Biochemist: We have a nanobody against a DUF2945 domain-containing protein from Paenibacillus, possibly just one domain of it.

Target: MSKFKKGDAVQWTSQGQGRTTTKRGTVHIKVLAMRNPGHFLPEGTKKSHIKFDLRVAEFERFIIAVPRGGKSQIIDYYCPRPSLLQLVEEGDNQ

Starting nanobody: QVQLVESGGGLVQVGGSLRLSCVVSGSISGPYTLGWYRQAPGKRREMVADIFPNGSTNYAGSVKGRFTISRDNAKKTSYLQMNNVKPEDTGVYYCRLFSDRLYWGQGTQVTVSS

Predicted complex (target, then binder):
């Protein structure tokens, strides 16, 4: 059983230039070890919206679909190390 | 506060059609993804479909070509059109909203009978 499945809401943090940022997205698809992740992106995905290297890896990974904030209609695709991914916390339905 | 209310569930014959609706109430800052997830007895909840703020969609392989998710942003509503239903589609269908966190509806039962 994979750690995550299609549709899971996940988040991860990254650090750069003295800042920590948290990104949140939906698992788009699992990419098995040694498979080219570019083959699993939605048809017509623009290169500028692909936020990871399209190289194979020796471990399974997850492509994460991340809508940009504000009024943007852009979806960016990330592929963080699986160990960085955490399930998103459930909200209070009040 | 955010609430999700599903409707449209019920009994449907194999090969039939059913339409589920989910109305979102409350205020949500920023973009959000709407989705439908289902759970059969003794199984884990699984993704059926997501529809992103830009209208693009993502489906479970088992429903692709048979189910269609759509959204009406003005009415804050998502829809799941279920066509050519199969016994394995039986379960409780939950509306999901994903923004900075997850929100779930209470679920609506869909039962496919022969």
């Amino acid at each position: 059983m994979s750690k995550f499945k299609k549709g899971d809401a996940v988040q991860w943090t990254s650090q750069g230039q003295g800042r920590t940022t948290t990104k949140r997205g939906t698992v788009h698809i699992k990419v098995l070890a040694m498979r080219n992740p570019g083959h699993f992106l939605p048809e017509g995905t623009k290169k500028s919206h692909i936020k990871f290297d399209l190289r194979v890896a020796e471990f399974e990974r997850f492509i994460i679909a991340v809508p940009r904030g504000g009024k943007s209609q852009i979806i960016d695709y990330y592929c963080p190390r699986p160990s960085l991914l955490q399930l998103v916390e459930e909200g209070d339905n009040q | 506060q955010v609430q999700l209310v599903e409707s449209g569930g019920g009994l449907v014959q194999v090969g039939g059609s059913l339409r589920l609706s989910c109305v979102v109430s409350g205020s949500i800052s920023g973009p959000y993804t709407l989705g439908w997830y289902r759970q059969a007895p003794g199984k884990r909840r699984e993704m059926v479909a997501d529809i992103f703020p830009n209208g693009s969609t993502n489906y479970a392989g088992s429903v692709k070509g048979r189910f269609t998710i759509s959204r009406d942003n003005a009415k804050k509503t998502s829809y799941l059109q279920m066509n050519n239903v199969k016994p394995e589609d039986t379960g409780v269908y939950y509306c999901r909203l994903f923004s900075d966190r997850l929100y779930w509806g209470q679920g609506t039962q869909v039962t496919v009978s022969s």

How does it sit?

Structural biologist: Every structure and outcome here is computed, with nothing measured in an assay. Numbering runs sequentially along each chain, without an antibody scheme. The nanobody's CDR3 lies against target Ala9, Arg24, Gly25 and the stretch from Val88 to Asn93. CDR2 reaches target Lys6, Thr26 and a patch including Ala65, Pro67 and Ile75. Framework Tyr37 and Met47 meet target Gly7, and Trp104 meets target Glu90. This design is our initial template.

Biochemist: What does F52M do in CDR2?

Structural biologist: Phe52 rests on target Thr26, Ala65 and Ile75. With the edit, predicted affinity falls. Methionine keeps the latter two but loses Thr26, probably because a slender chain covers less surface than a ring.

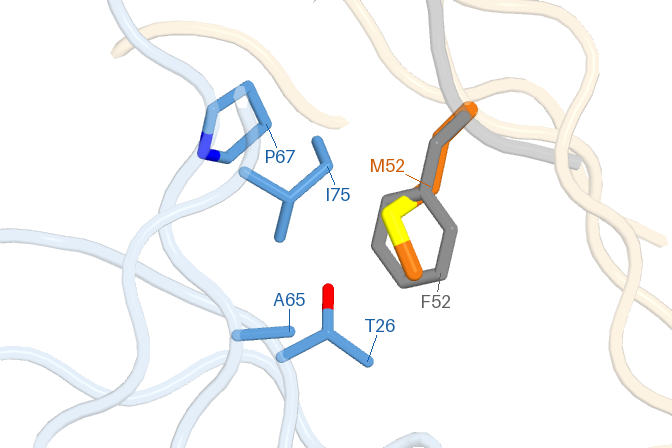
F52M near target Thr26, Ala65 and Ile75, with the old side chain gray, the new one orange and target residues blue. In every panel, a dashed line is a polar contact in that particular model; only those that persist from model to model count as bonds in the text.

Biochemist: What about N58Q, L102T and Y103R?

Structural biologist: Asn58 hydrogen-bonds to target Lys6. Leu102 touches target Ala9 and Glu90 and pairs its backbone with Glu89 and Gly91, while Tyr103 lies against target Gly91 and Asn93. Computed binding goes down sharply, and no reliable pose emerges. Lost CDR3 packing may be responsible, but the edits cannot be separated.

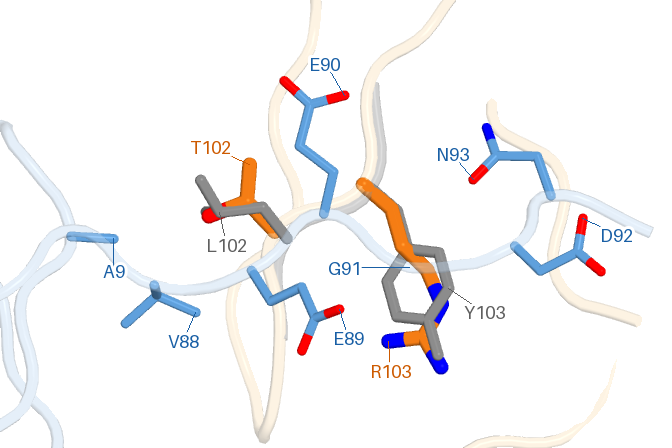
L102T and Y103R overlaid on the template's pose, near target Ala9 and Val88 through Asn93.

Biochemist: And R96Q with L102F?

Structural biologist: Arg96 hydrogen-bonds to the backbone of target Gly7, and Leu102 sits on target Ala9 and Glu90. This design is expected to be a much weaker binder, with an uncertain placement. Glutamine may fall short of that backbone, or the ring may crowd its neighbours.

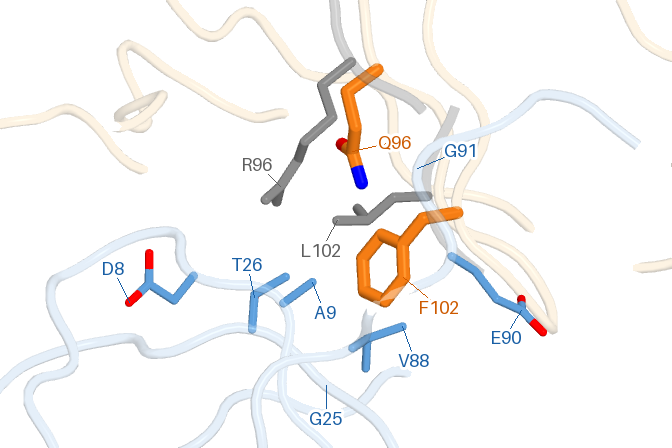
L102F and R96Q near target Asp8, Ala9, Val88 and Glu90.

Biochemist: How do P53I and D100R fare?

Structural biologist: Pro53 touches target Pro67, and the backbone of Asp100 bonds to target Arg24. Predicted affinity rises, making this the template. Ile53 meets target Gln73, while the nanobody's Pro31 picks up target Pro67 and its Arg101 gains packing and a hydrogen bond at target Glu90. These gains may outweigh placing Arg100 near the similarly charged target Arg24, though neither edit can be credited alone.

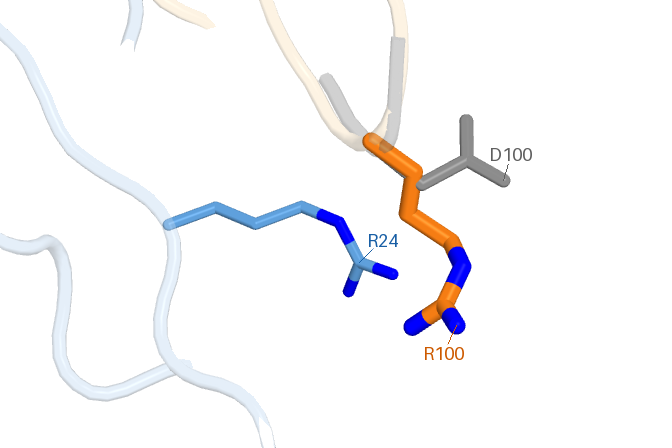
D100R beside target Arg24.

Biochemist: What happens with N58D, Y59D and S99W?

Structural biologist: Asn58 now touches target Lys6 and bonds to the backbone of His28. Tyr59's backbone bonds to target Lys6, and Ser99 grazes target Arg24. Computed binding goes up, and all three edits join the template. Asp58 forms a salt bridge with target Lys6 and a hydrogen bond to His28, whereas Asp59 and Trp99 make little or no contact. Acidic residues plausibly suit the nearby lysine, but the cause is not isolated.

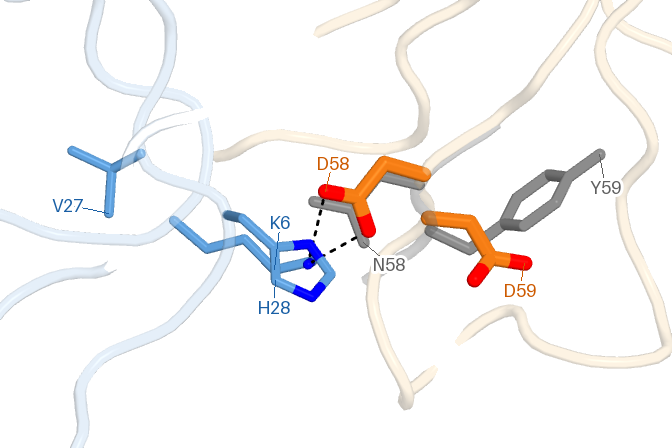
N58D and Y59D near target Lys6, Val27 and His28.

Biochemist: Suppose we make L102S and Y103N.

Structural biologist: Leu102 covers target Ala9 and Glu90, and Tyr103 spans target Gly91 to Asn93. Predicted affinity decreases greatly, leaving no dependable pose. Two small polar side chains probably cannot replace that packing.

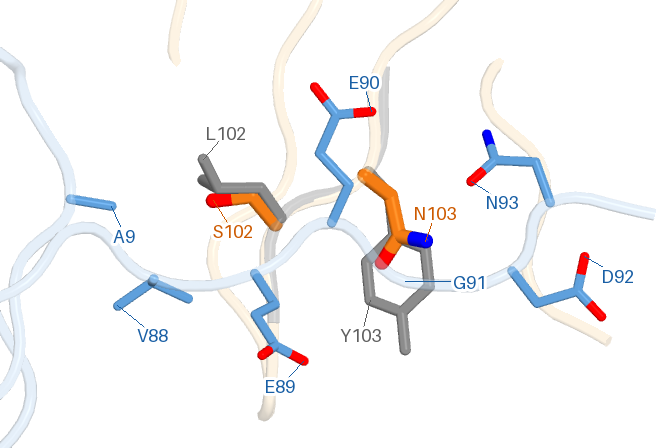
L102S and Y103N overlaid on the template's pose, near target Ala9 and Val88 through Asn93.

Biochemist: What about P31G in CDR1?

Structural biologist: Pro31 leans on target Pro67 and Gly69. Predicted affinity is essentially unchanged, and the template stays. Glycine only brushes that loop, suggesting the contact contributes little.

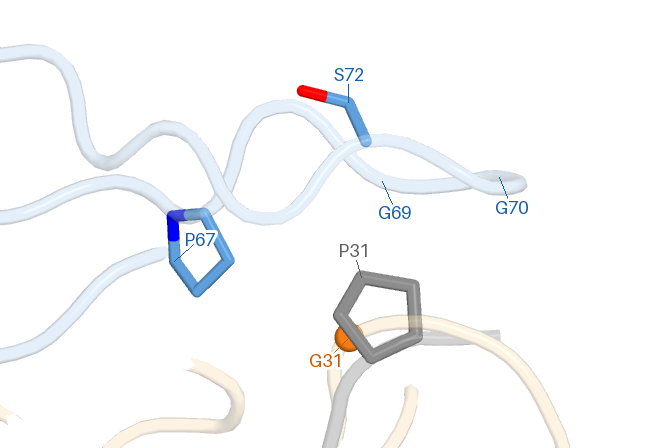
P31G near target Pro67, Gly69 and Gly70.

Biochemist: And F52D, R100H and L102N?

Structural biologist: Phe52 covers target Ala65 and Ile75, Arg100's backbone bonds to target Arg24, and Leu102 rests on target Ala9 and Glu90. We expect a far weaker binder, and the model finds no convincing placement. Turning two hydrophobic contacts polar is a likely cause.

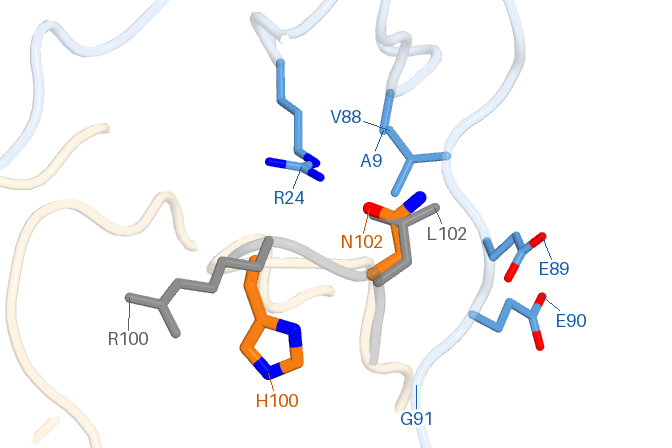
L102N and R100H overlaid on the template's pose, near target Ala9, Arg24 and Glu90.

Biochemist: What comes of I53L with R101Y?

Structural biologist: Ile53 touches target Gln73, and Arg101 lies along target Glu90 and Gly91. Computed binding goes down. Tyr101 adds target Glu89, but Leu53 has no lasting contact. That loss, or removing a positive charge beside two glutamates, could explain it.

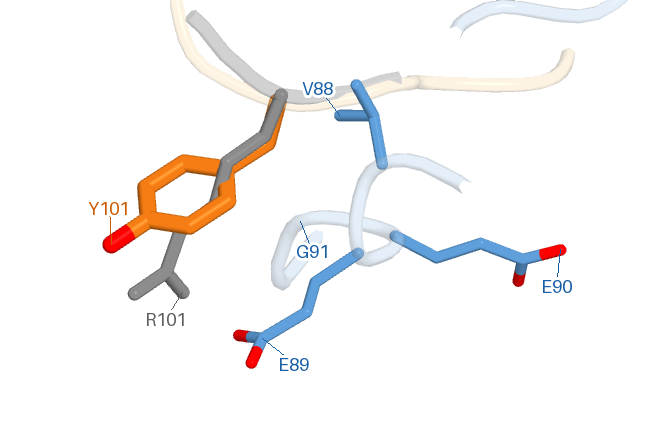
R101Y near target Glu89, Glu90 and Gly91.

Biochemist: How about N54D, D59N and F98A?

Structural biologist: Asn54 bonds to the backbone of target Gln73, Asp59 grazes target Lys6, and Phe98 nestles among target Ala9, Arg24, Gly25, Thr26 and Val88. Predicted affinity falls steeply, and the pose becomes unreliable. Alanine may leave that site underfilled, though the other edits could contribute.

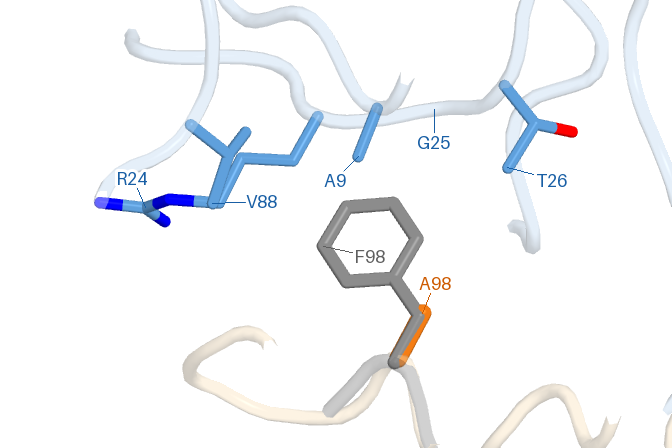
F98A overlaid on the template's pose, near target Ala9, Arg24, Gly25, Thr26 and Val88.

Biochemist: What do I53V and F98Y do?

Structural biologist: Ile53 meets target Gln73, and Phe98 fills the site between target Ala9 and Arg24. The design is expected to be a much weaker binder. Val53 loses its contact. Tyr98 gains hydrogen bonds to the backbone of target Val10 and Gly25 but leaves Arg24. Burying a hydroxyl may cost more than those bonds return, although the valine could share the blame.

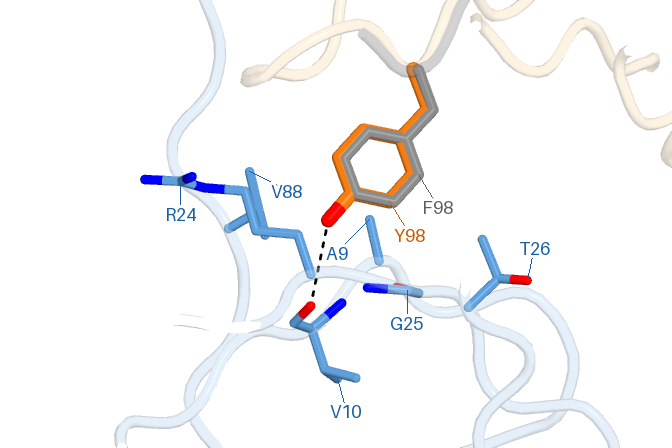
F98Y near target Ala9, Val10, Arg24 and Gly25.

Biochemist: And P31G combined with D59Y and R100D?

Structural biologist: Pro31 touches target Pro67 and Gly69, Asp59 skims target Lys6, and Arg100's backbone bonds to target Arg24. Computed binding goes down a long way. All three replacements make only faint contact, and the nanobody's Arg101 slips off target Glu90. Since P31G alone is neutral, suspicion falls on the reversions at 59 and 100.

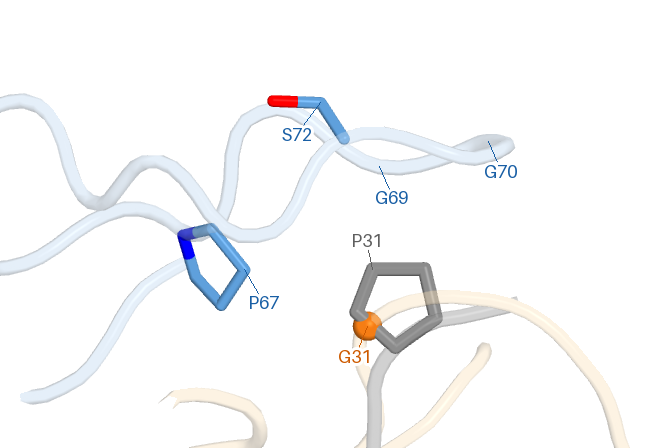
P31G near target Pro67, Gly69, Gly70 and Ser72.

Biochemist: What does R96I do by itself?

Structural biologist: Arg96 supplies a hydrogen bond to the backbone of target Gly7. Predicted affinity decreases drastically, with no trustworthy pose. Isoleucine's side chain cannot donate that bond, and the glutamine design also loses its pose, so arginine's reach and charge probably matter.

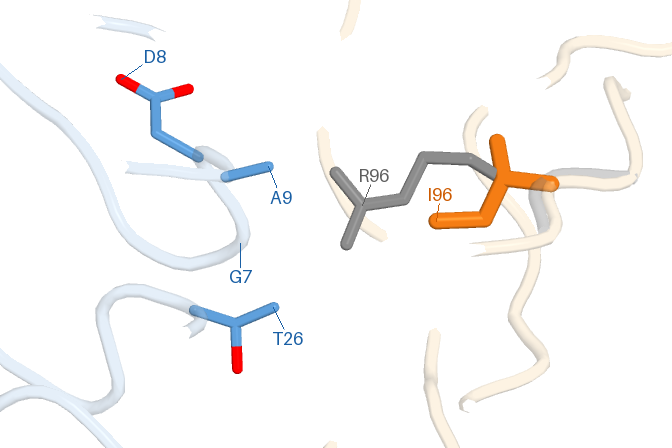
R96I overlaid on the template's pose, near target Gly7, Asp8 and Ala9.

Biochemist: What about N54L, L102I and Y103M?

Structural biologist: Asn54 bonds to target Gln73, Leu102 touches target Ala9 and Glu90, and Tyr103 covers target Gly91 to Asn93. Predicted affinity falls heavily. Leu54 touches target Lys71 to Gln73 without the hydrogen bond, Ile102 keeps the backbone pairing but loses target Ala9, and Met103 hardly makes contact. Hydrophobicity alone seems insufficient without the matching shape.

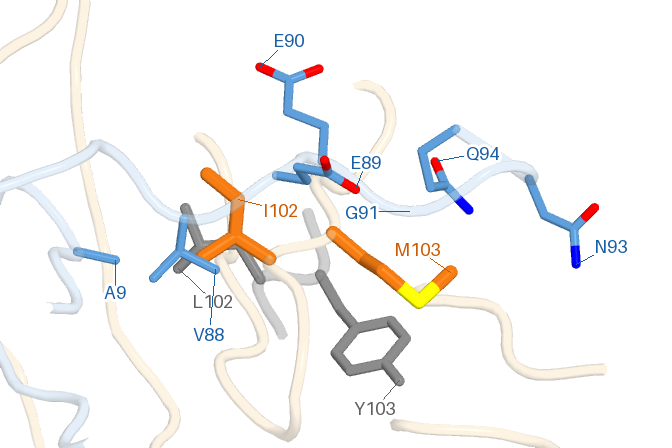
L102I and Y103M near target Ala9 and Glu89 through Gly91.

Biochemist: What if we revert one residue with D58N?

Structural biologist: Asp58 holds the salt bridge to target Lys6 and a bond to His28. Computed binding holds about level, so the template keeps aspartate. Asparagine still touches target Lys6 and bonds to the backbone of His28. The salt bridge therefore seems dispensable, and the earlier gain may owe more to Asp59 or Trp99, though their contacts do not explain it.

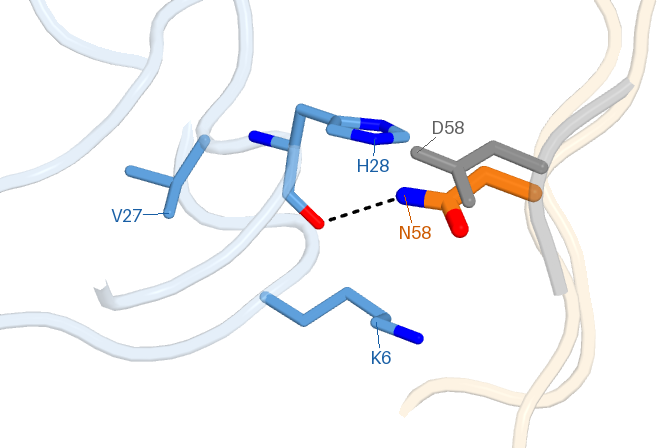
D58N near target Lys6, Val27 and His28.

Biochemist: How do T33S and D50L fare?

Structural biologist: Thr33 just brushes target Pro67, as Asp50 does target Gly7 and Thr26. Predicted affinity decreases sharply. Ser33 remains marginal and Leu50 settles on target Thr26, but the nanobody's Arg96 loses its bond to target Gly7. Asp50 may help position that arginine.

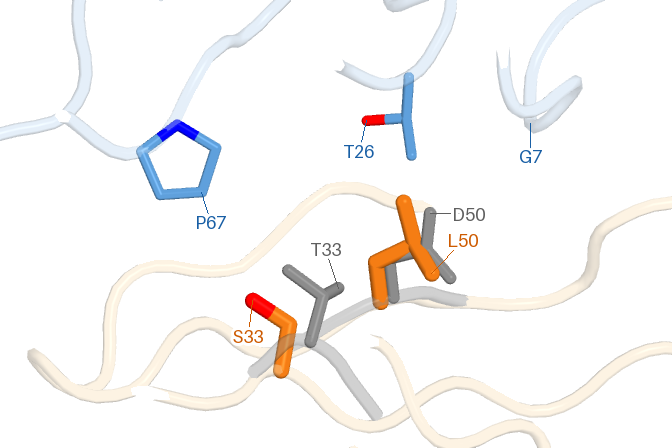
D50L and T33S near target Gly7, Thr26 and Pro67.

Biochemist: And D50T with L102K?

Structural biologist: Asp50 lies at the edge of contact with target Gly7 and Thr26, while Leu102 sits on target Ala9 and Glu90. A much weaker binder is expected, without a credible pose. Lysine may suit the nonpolar Ala9 poorly despite the nearby glutamates, and losing Asp50 may also hurt.

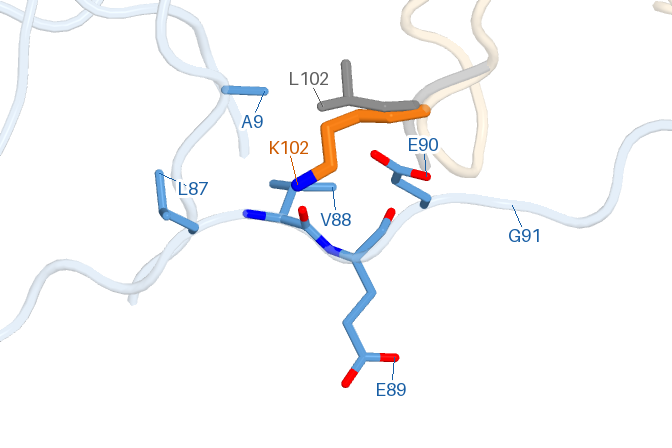
L102K overlaid on the template's pose, near target Ala9, Val88, Glu89 and Glu90.

Biochemist: What does F98L do?

Structural biologist: Phe98 contacts target Ala9, Arg24, Gly25, Thr26 and Val88. Predicted affinity increases, and this becomes the template. Leucine keeps all of those except Thr26. Considering the alanine and tyrosine designs too, the site seems to prefer a medium-sized nonpolar side chain.

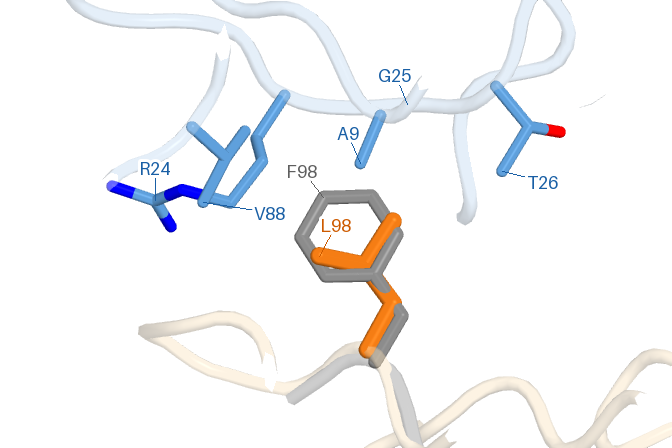
F98L near target Ala9, Arg24, Gly25, Thr26 and Val88.

Biochemist: Which design is best overall?

Structural biologist: That one, carrying P53I, N58D, Y59D, F98L, S99W and D100R. It is expected to be a far stronger binder than the start, and its interface is predicted with confidence.

Final nanobody: QVQLVESGGGLVQVGGSLRLSCVVSGSISGPYTLGWYRQAPGKRREMVADIFINGSTDDAGSVKGRFTISRDNAKKTSYLQMNNVKPEDTGVYYCRLLWRRLYWGQGTQVTVSS

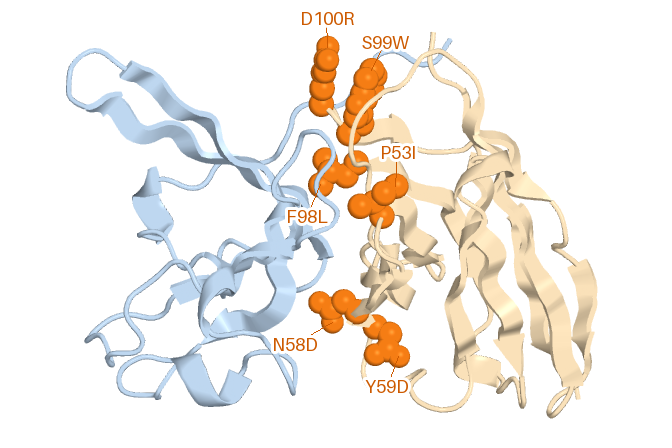
The final complex, with the target pale blue, the nanobody pale orange and side chains that differ from the start as orange spheres.

Biochemist: So what does this target want from a binder?

Structural biologist: The predictions favor Arg96 reaching the backbone of target Gly7, leucine at 98 between target Ala9 and Val88, and phenylalanine at 52 over target Ala65 and Ile75. Single edits support each of these.

Combined edits suggest keeping Leu102 on target Ala9, with its backbone paired to Glu89 and Gly91, flanked by Arg101 and the aromatic Tyr103. They also favor Ile53 and the hydrogen-bonding Asn54 beside target Gln73, and retaining Asp50, Asp59, Trp99 and Arg100 despite their sparse contacts. Position 31 tolerates glycine, and 58 accepts aspartate or asparagine.

The predictions argue against replacing Arg96, putting polar residues at 52 or 102, or making 98 tiny or hydroxyl-bearing. An added hydrogen bond or salt bridge does not by itself raise predicted affinity here; a close fit along CDR3 appears to count for more.